Designing a minibinder against streptogramin A acetyltransferase

The surface covered by this binder lay near the N terminus of streptogramin A acetyltransferase from Gammaproteobacteria. It consisted of a helix displaying phenylalanines and isoleucines among lysines and a histidine, together with a nearby loop. The starting binder had 63 residues and met this surface with two helices and the loop between them.

Target sequence: MFKKVIKYFHLKIKYNNKKLTLKTLDIPLHSKIGYMNTIEAGVYIDGDFSIGDFSYINRNTILSNVEIGKFTSISSNCSLGGFEHPIGFFTTHPILFNSHYGAKRVLKILSKKTIIGNDVWIGHGAIVKQGITISDGAVVAAGSVVTKDIPSYEIWGGVPAKKIKDRNITNFPYDNIKWWDLKLERIQEWSEY

Starting binder: MNFDNLTPEQLRKLLAIMRRFYDASGEEIEAHGLDNLSPETQAKLDAIQADFEEFEKRVEASQ

All structures and binding effects described here were computed from models, and none was measured. Each variant was compared with the parent, meaning the best design up to that point.

At the outset, the binder's first helix laid M18, R19, F21 and Y22 along the target's I6, F9, H10, I13 and K14. Binder I29 and E30 met the target's H10, the connecting loop reached its K3, I6 and K7, and the second helix covered its F2, V5 and F9.

The first variant changed L to M at position 34 and was predicted to be damaging. In the parent, this loop leucine rested against the target's I6 and K7, but with methionine the binder could not be placed reliably. Both residues are hydrophobic, so the compact, branched shape of leucine may have mattered.

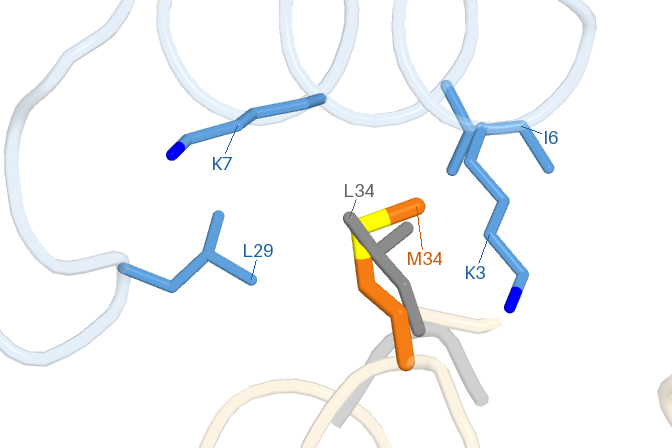
L to M at position 34 near target K3, I6, K7 and L29, with the old side chain in gray, the new one in orange and target residues in blue. Throughout, dashed lines are the polar contacts of just the one model drawn; some don't hold up in repeat predictions, and the text doesn't count them.

Combining L to Y at position 15 with R to E at position 58 was predicted to be advantageous. Neither original residue had a lasting contact with the target. The tyrosine, on the first helix, reached the target's I13 and hydrogen bonded to its N16, while binder E58 stayed out of contact and binder L45 picked up the target's F2. A ring tipped with a hydroxyl plausibly suited this partly polar spot, although the mutations were not tested separately. This variant became the parent.

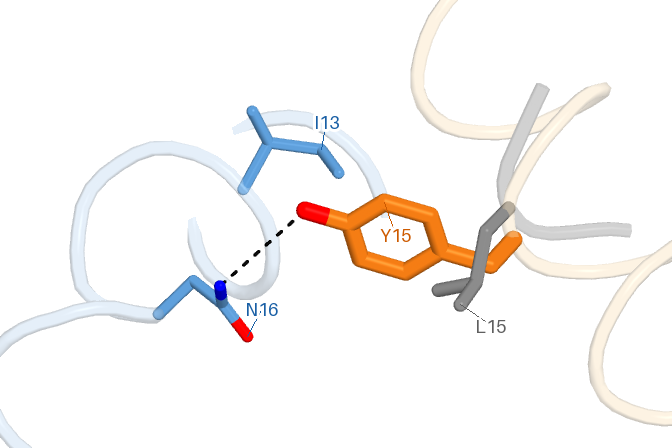
L to Y at position 15, with target I13 and N16.

Changing I to E at position 29 and E to Q at position 30 was predicted to be severely damaging. The isoleucine had nestled against the target's H10 and L29, and the glutamate had formed a hydrogen bond to its H10 and a salt bridge to its K14. No dependable binding arrangement emerged. Putting charge into a hydrophobic contact, removing it from a salt bridge, or both could have been responsible.

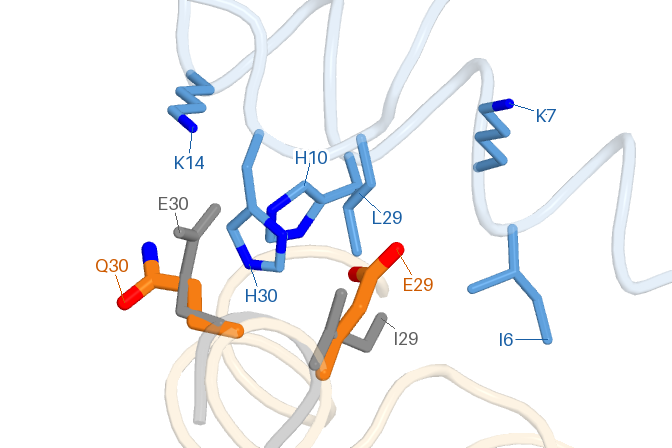
I to E at position 29 and E to Q at position 30, overlaid on the parent complex near target H10, K14, L29 and H30.

I to L at position 17 was predicted to be damaging. On the first helix, isoleucine had only grazed the target's F9, and leucine made no persistent contact. Binder F21 and Q49 gained the target's M1, but F21 lost its I6, and binder L45 lost its F2 and I6. Position 17 may therefore have helped to position other side chains.

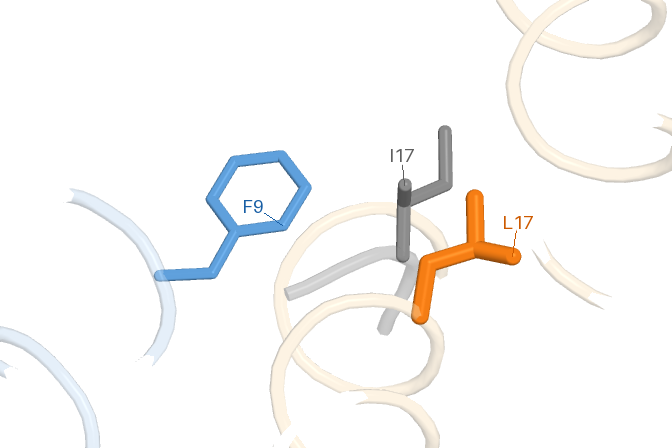
I to L at position 17, beside target F9.

The mutation H to N at position 32 was predicted to be tolerated, with essentially no change. Neither side chain engaged the target steadily from this spot at the end of the first helix. The parent was kept.

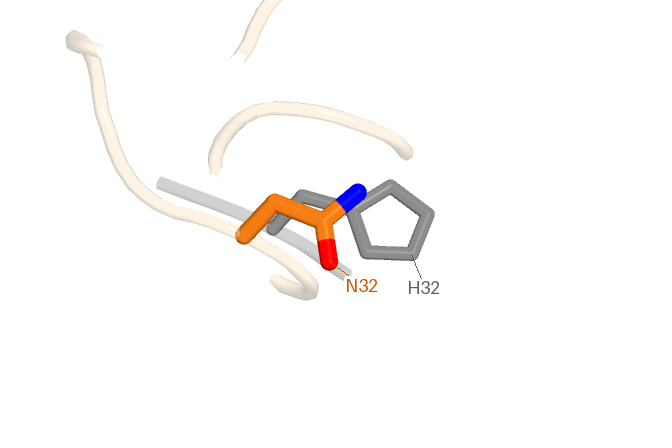
H to N at position 32, with no target residue close enough to show.

For F to Y at position 52, the predicted effect was severely damaging. The phenylalanine on the second helix had leaned on the target's F9, and the tyrosine variant had no trustworthy placement. Tyrosine adds only a hydroxyl, which suggests that this hydrophobic contact lacked either room or a hydrogen bonding partner for it.

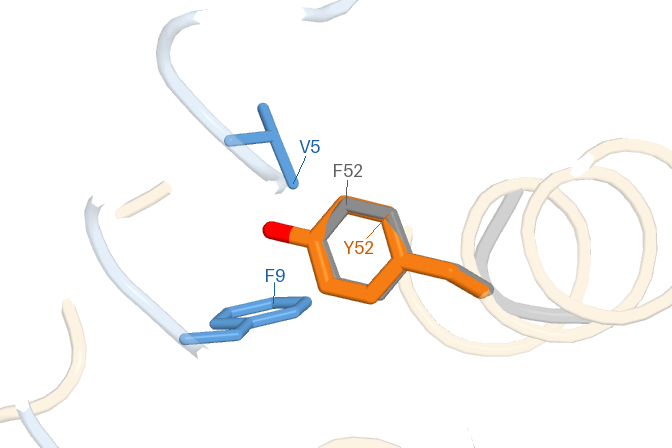
F to Y at position 52, overlaid on the parent complex beside target V5 and F9.

The next variant carried L to Q at position 11, G to A at position 26, I to V at position 48 and Q to V at position 49, and was predicted to be advantageous. Positions 11 and 48 remained out of steady contact, alanine skimmed the target's H10 as glycine had, and V49 took over the contact with its F2. Binder M18 gained the target's K12, and binder E30 gained a hydrogen bond to its H30. Alanine favors helices more than glycine does, and valine offers a nonpolar partner for phenylalanine, but no single mutation could be credited. All four were carried forward.

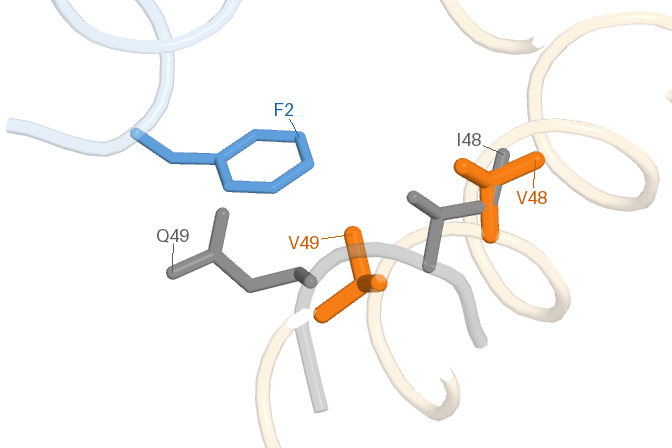
Q to V at position 49 and I to V at position 48, with target F2.

On its own, I to Q at position 29 was predicted to be severely damaging. With glutamine replacing the isoleucine that met the target's H10 and L29, the model could not settle on a complex. Even an uncharged polar residue was costly here, pointing to a need for hydrophobic contact.

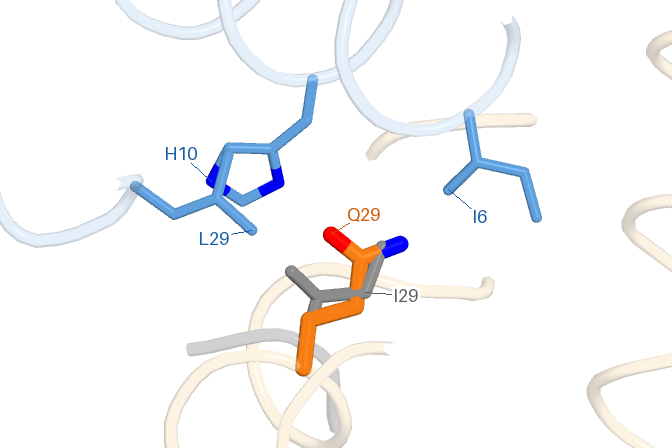
I to Q at position 29, near target I6, H10 and L29.

Together, R to M at position 19, Y to T at position 22, G to W at position 33 and L to D at position 34 were predicted to be severely damaging. Binder R19 and G33 had made only light contact, whereas Y22 had spanned the target's H10, I13 and K14, and L34 had covered its I6, K7 and L29. The variant's placement was uncertain. Shrinking the tyrosine, crowding the loop and charging a hydrophobic contact were all possible causes.

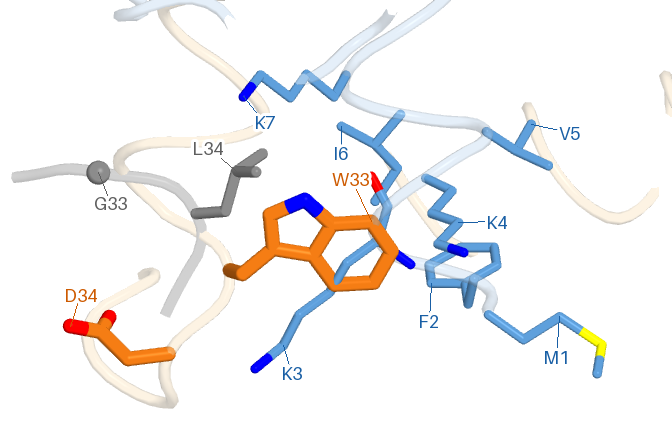
G to W at position 33 and L to D at position 34, overlaid on the parent complex along target residues M1 to K7.

Severe damage was also predicted for Y to W at both positions 15 and 22. Both tyrosines had touched the target's I13, with Y22 also meeting its H10 and K14. The tryptophan variant yielded no reliable complex, perhaps because the larger ring fitted poorly at one or both sites.

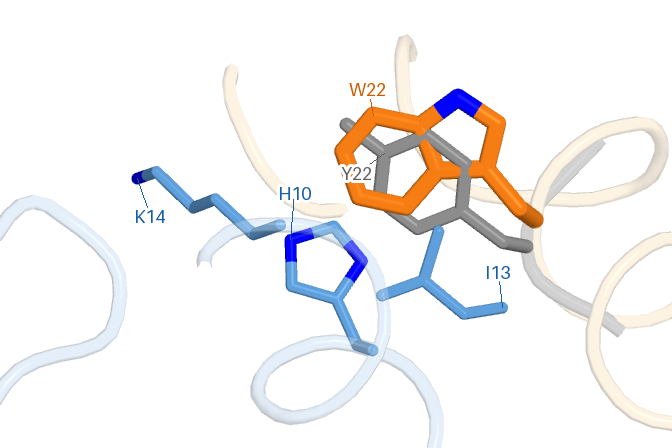
Y to W at position 22, with target H10, I13 and K14.

A variant with I to H at position 29, E to Q at position 30, G to L at position 33 and V to K at position 49 was predicted to be severely damaging. It gave up the nonpolar side chains facing the target's L29 and F2, removed the charge paired with its K14, and added bulk to the loop. No convincing placement was found. The result fitted the earlier sensitivity of position 29 without isolating it.

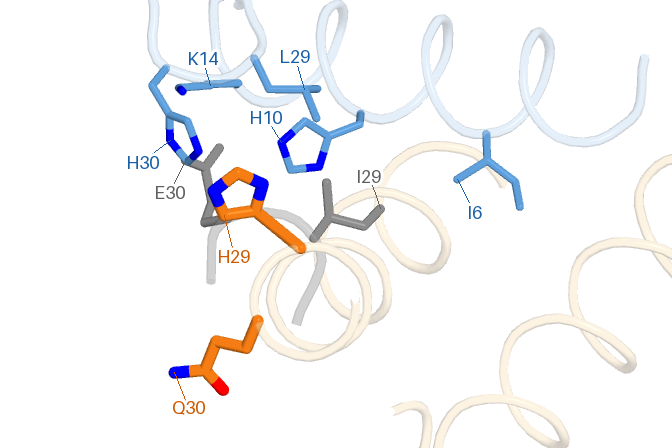
E to Q at position 30 and I to H at position 29, overlaid on the parent complex near target H10, K14, L29 and H30.

M to V at position 18 was predicted to be severely damaging. Methionine had stretched from the first helix across the target's F9, K12 and I13, and valine left the binding arrangement unresolved. A shorter side chain that branches next to the backbone probably could not cover the same patch.

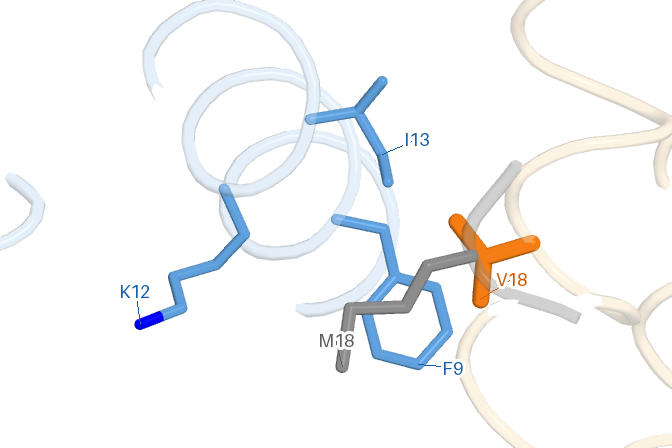
M to V at position 18, overlaid on the parent complex beside target F9, K12 and I13.

The combination of R to M at position 19, F to S at position 21, L to N at position 34 and F to L at position 52 was predicted to be severely damaging. Here the binder shifted on the target. M19 lay against the target's I13, but S21, N34 and L52 made only glancing contacts where their predecessors had covered its I6, K7, F9 and L29. Binder F3 and Y15 gained the target's F9, while binder M18 traded its K12 and I13 for I6, and binder I29 lost its H10. The reduced hydrophobic surface may have let the binder slide.

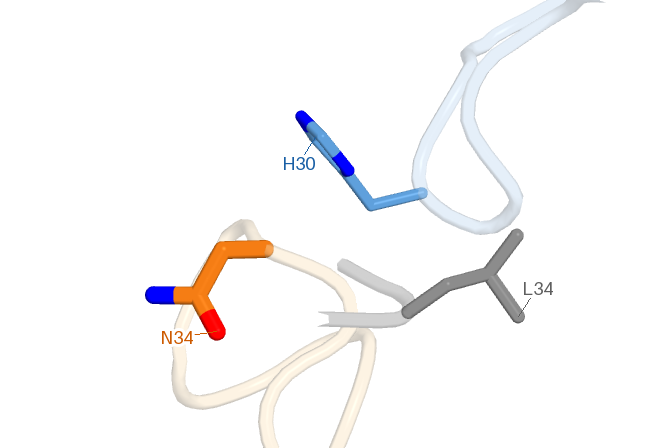
L to N at position 34 near target H30, with the parent overlaid on the variant's placement.

Changing L to E at position 14, Y to R at position 15, M to I at position 18 and E to K at position 30 was predicted to be severely damaging. Binder L14, Y15 and M18 had collectively covered the target's F9 and I13, and E30 had paired with its K14. The complex could not be modelled with confidence. Charges beside the hydrophobic patch, another branched residue at position 18 and a lysine facing a lysine could each have contributed.

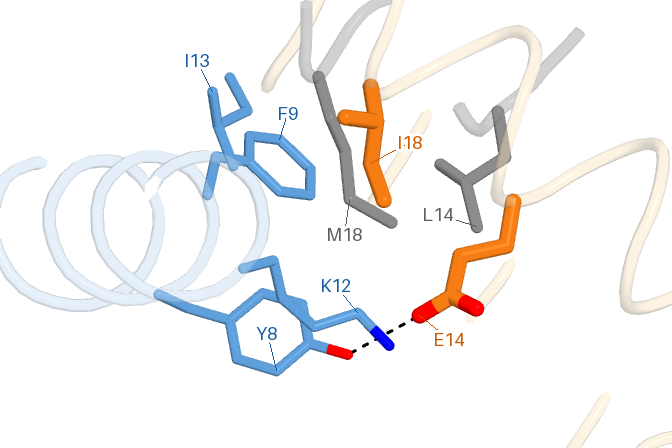
M to I at position 18 and L to E at position 14, with target Y8, F9, K12 and I13.

A to P at position 16 was predicted to be advantageous. Neither residue had a steady target contact. Binder F3 gained the target's V5 and F9, and binder M18 gained its Y8, while binder L34 lost its I6 and binder V49 lost its F2. Proline usually disrupts a helix and may have altered how this one sat, but the contacts did not clearly explain the gain. This variant became the parent.

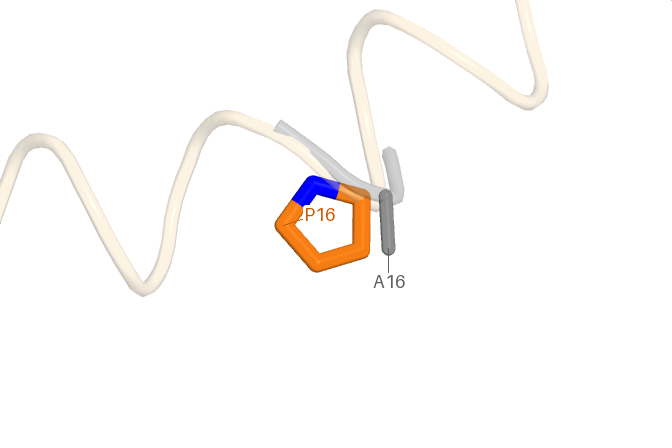
A to P at position 16, with no target residue close enough to show.

Changing N to D at position 5 was predicted to be advantageous. Asparagine, in the binder's N-terminal loop, had made no lasting contact, whereas aspartate formed a salt bridge with the target's K23. Binder N2 also reached that lysine. Binder F3 left the target's V5 and F9 for its K12 and a backbone hydrogen bond to its Y8, and binder M18 lost Y8. The negative charge probably helped tether this loop to a lysine-rich surface. The mutation was kept.

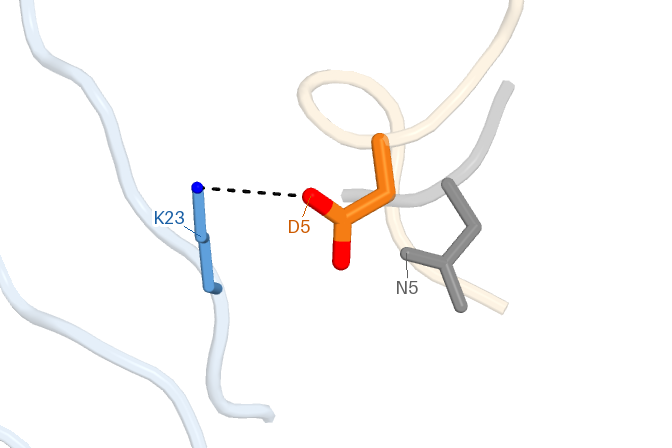
N to D at position 5 beside target K23, with the parent overlaid on the variant's placement.

Y to N at position 22 with E to A at position 53 was predicted to be severely damaging and left no credible placement. Binder E53, on the second helix, had no steady contact, while Y22 had covered the target's H10, I13 and K14. Losing the ring was the likelier cause, although position 22 was never changed alone.

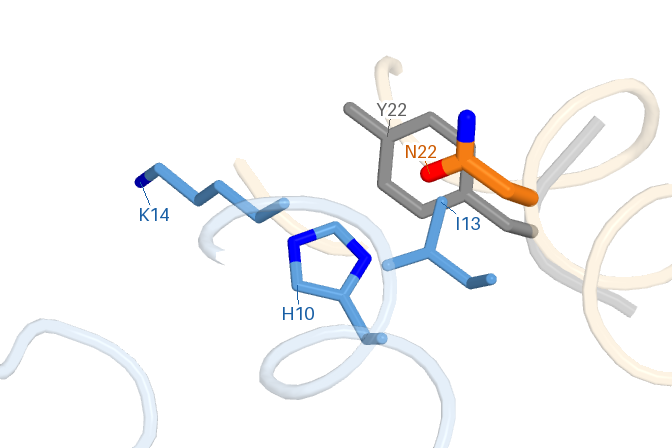
Y to N at position 22, overlaid on the parent complex beside target H10, I13 and K14.

The best design overall was the variant that introduced D5. It also carried Q11, Y15, P16, A26, V48, V49 and E58, and was predicted to be far better than the start, with a confidently modelled interface. In that model, binder D4 also formed a salt bridge with the target's K12 and reached its T21, L22 and K23.

Final binder: MNFDDLTPEQQRKLYPIMRRFYDASAEEIEAHGLDNLSPETQAKLDAVVADFEEFEKEVEASQ

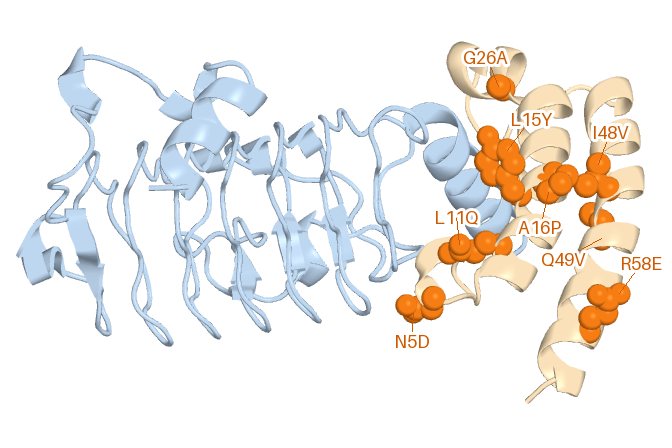
The whole final complex, with the target in pale blue, the binder in pale orange and side chains that differ from the start as orange spheres.

For this target, the predictions favored closely fitted hydrophobic side chains along its N-terminal helix. Single mutations supported a long, flexible methionine at binder position 18 over the target's F9 and I13, isoleucine at 29 against its H10 and L29, leucine at 34 against its I6 and K7, and phenylalanine at 52 against its F9. They also favored keeping isoleucine at 17 and, for unclear reasons, proline at 16. Evidence for the binder's aromatic Y15, F21 and Y22 and its small, nonpolar V49 came from contacts and combined mutations.

Around that core, the predictions favored acidic residues facing the target's lysines. The clearest case was binder D5 with target K23, while the modelled contacts also paired binder D4, E30 and D35 with target K12, K14 and K3, respectively. They argued against making the hydrophobic contacts polar, shortening their side chains or assuming that a similar residue would fit, and, less directly, against removing the negative charge at binder position 30.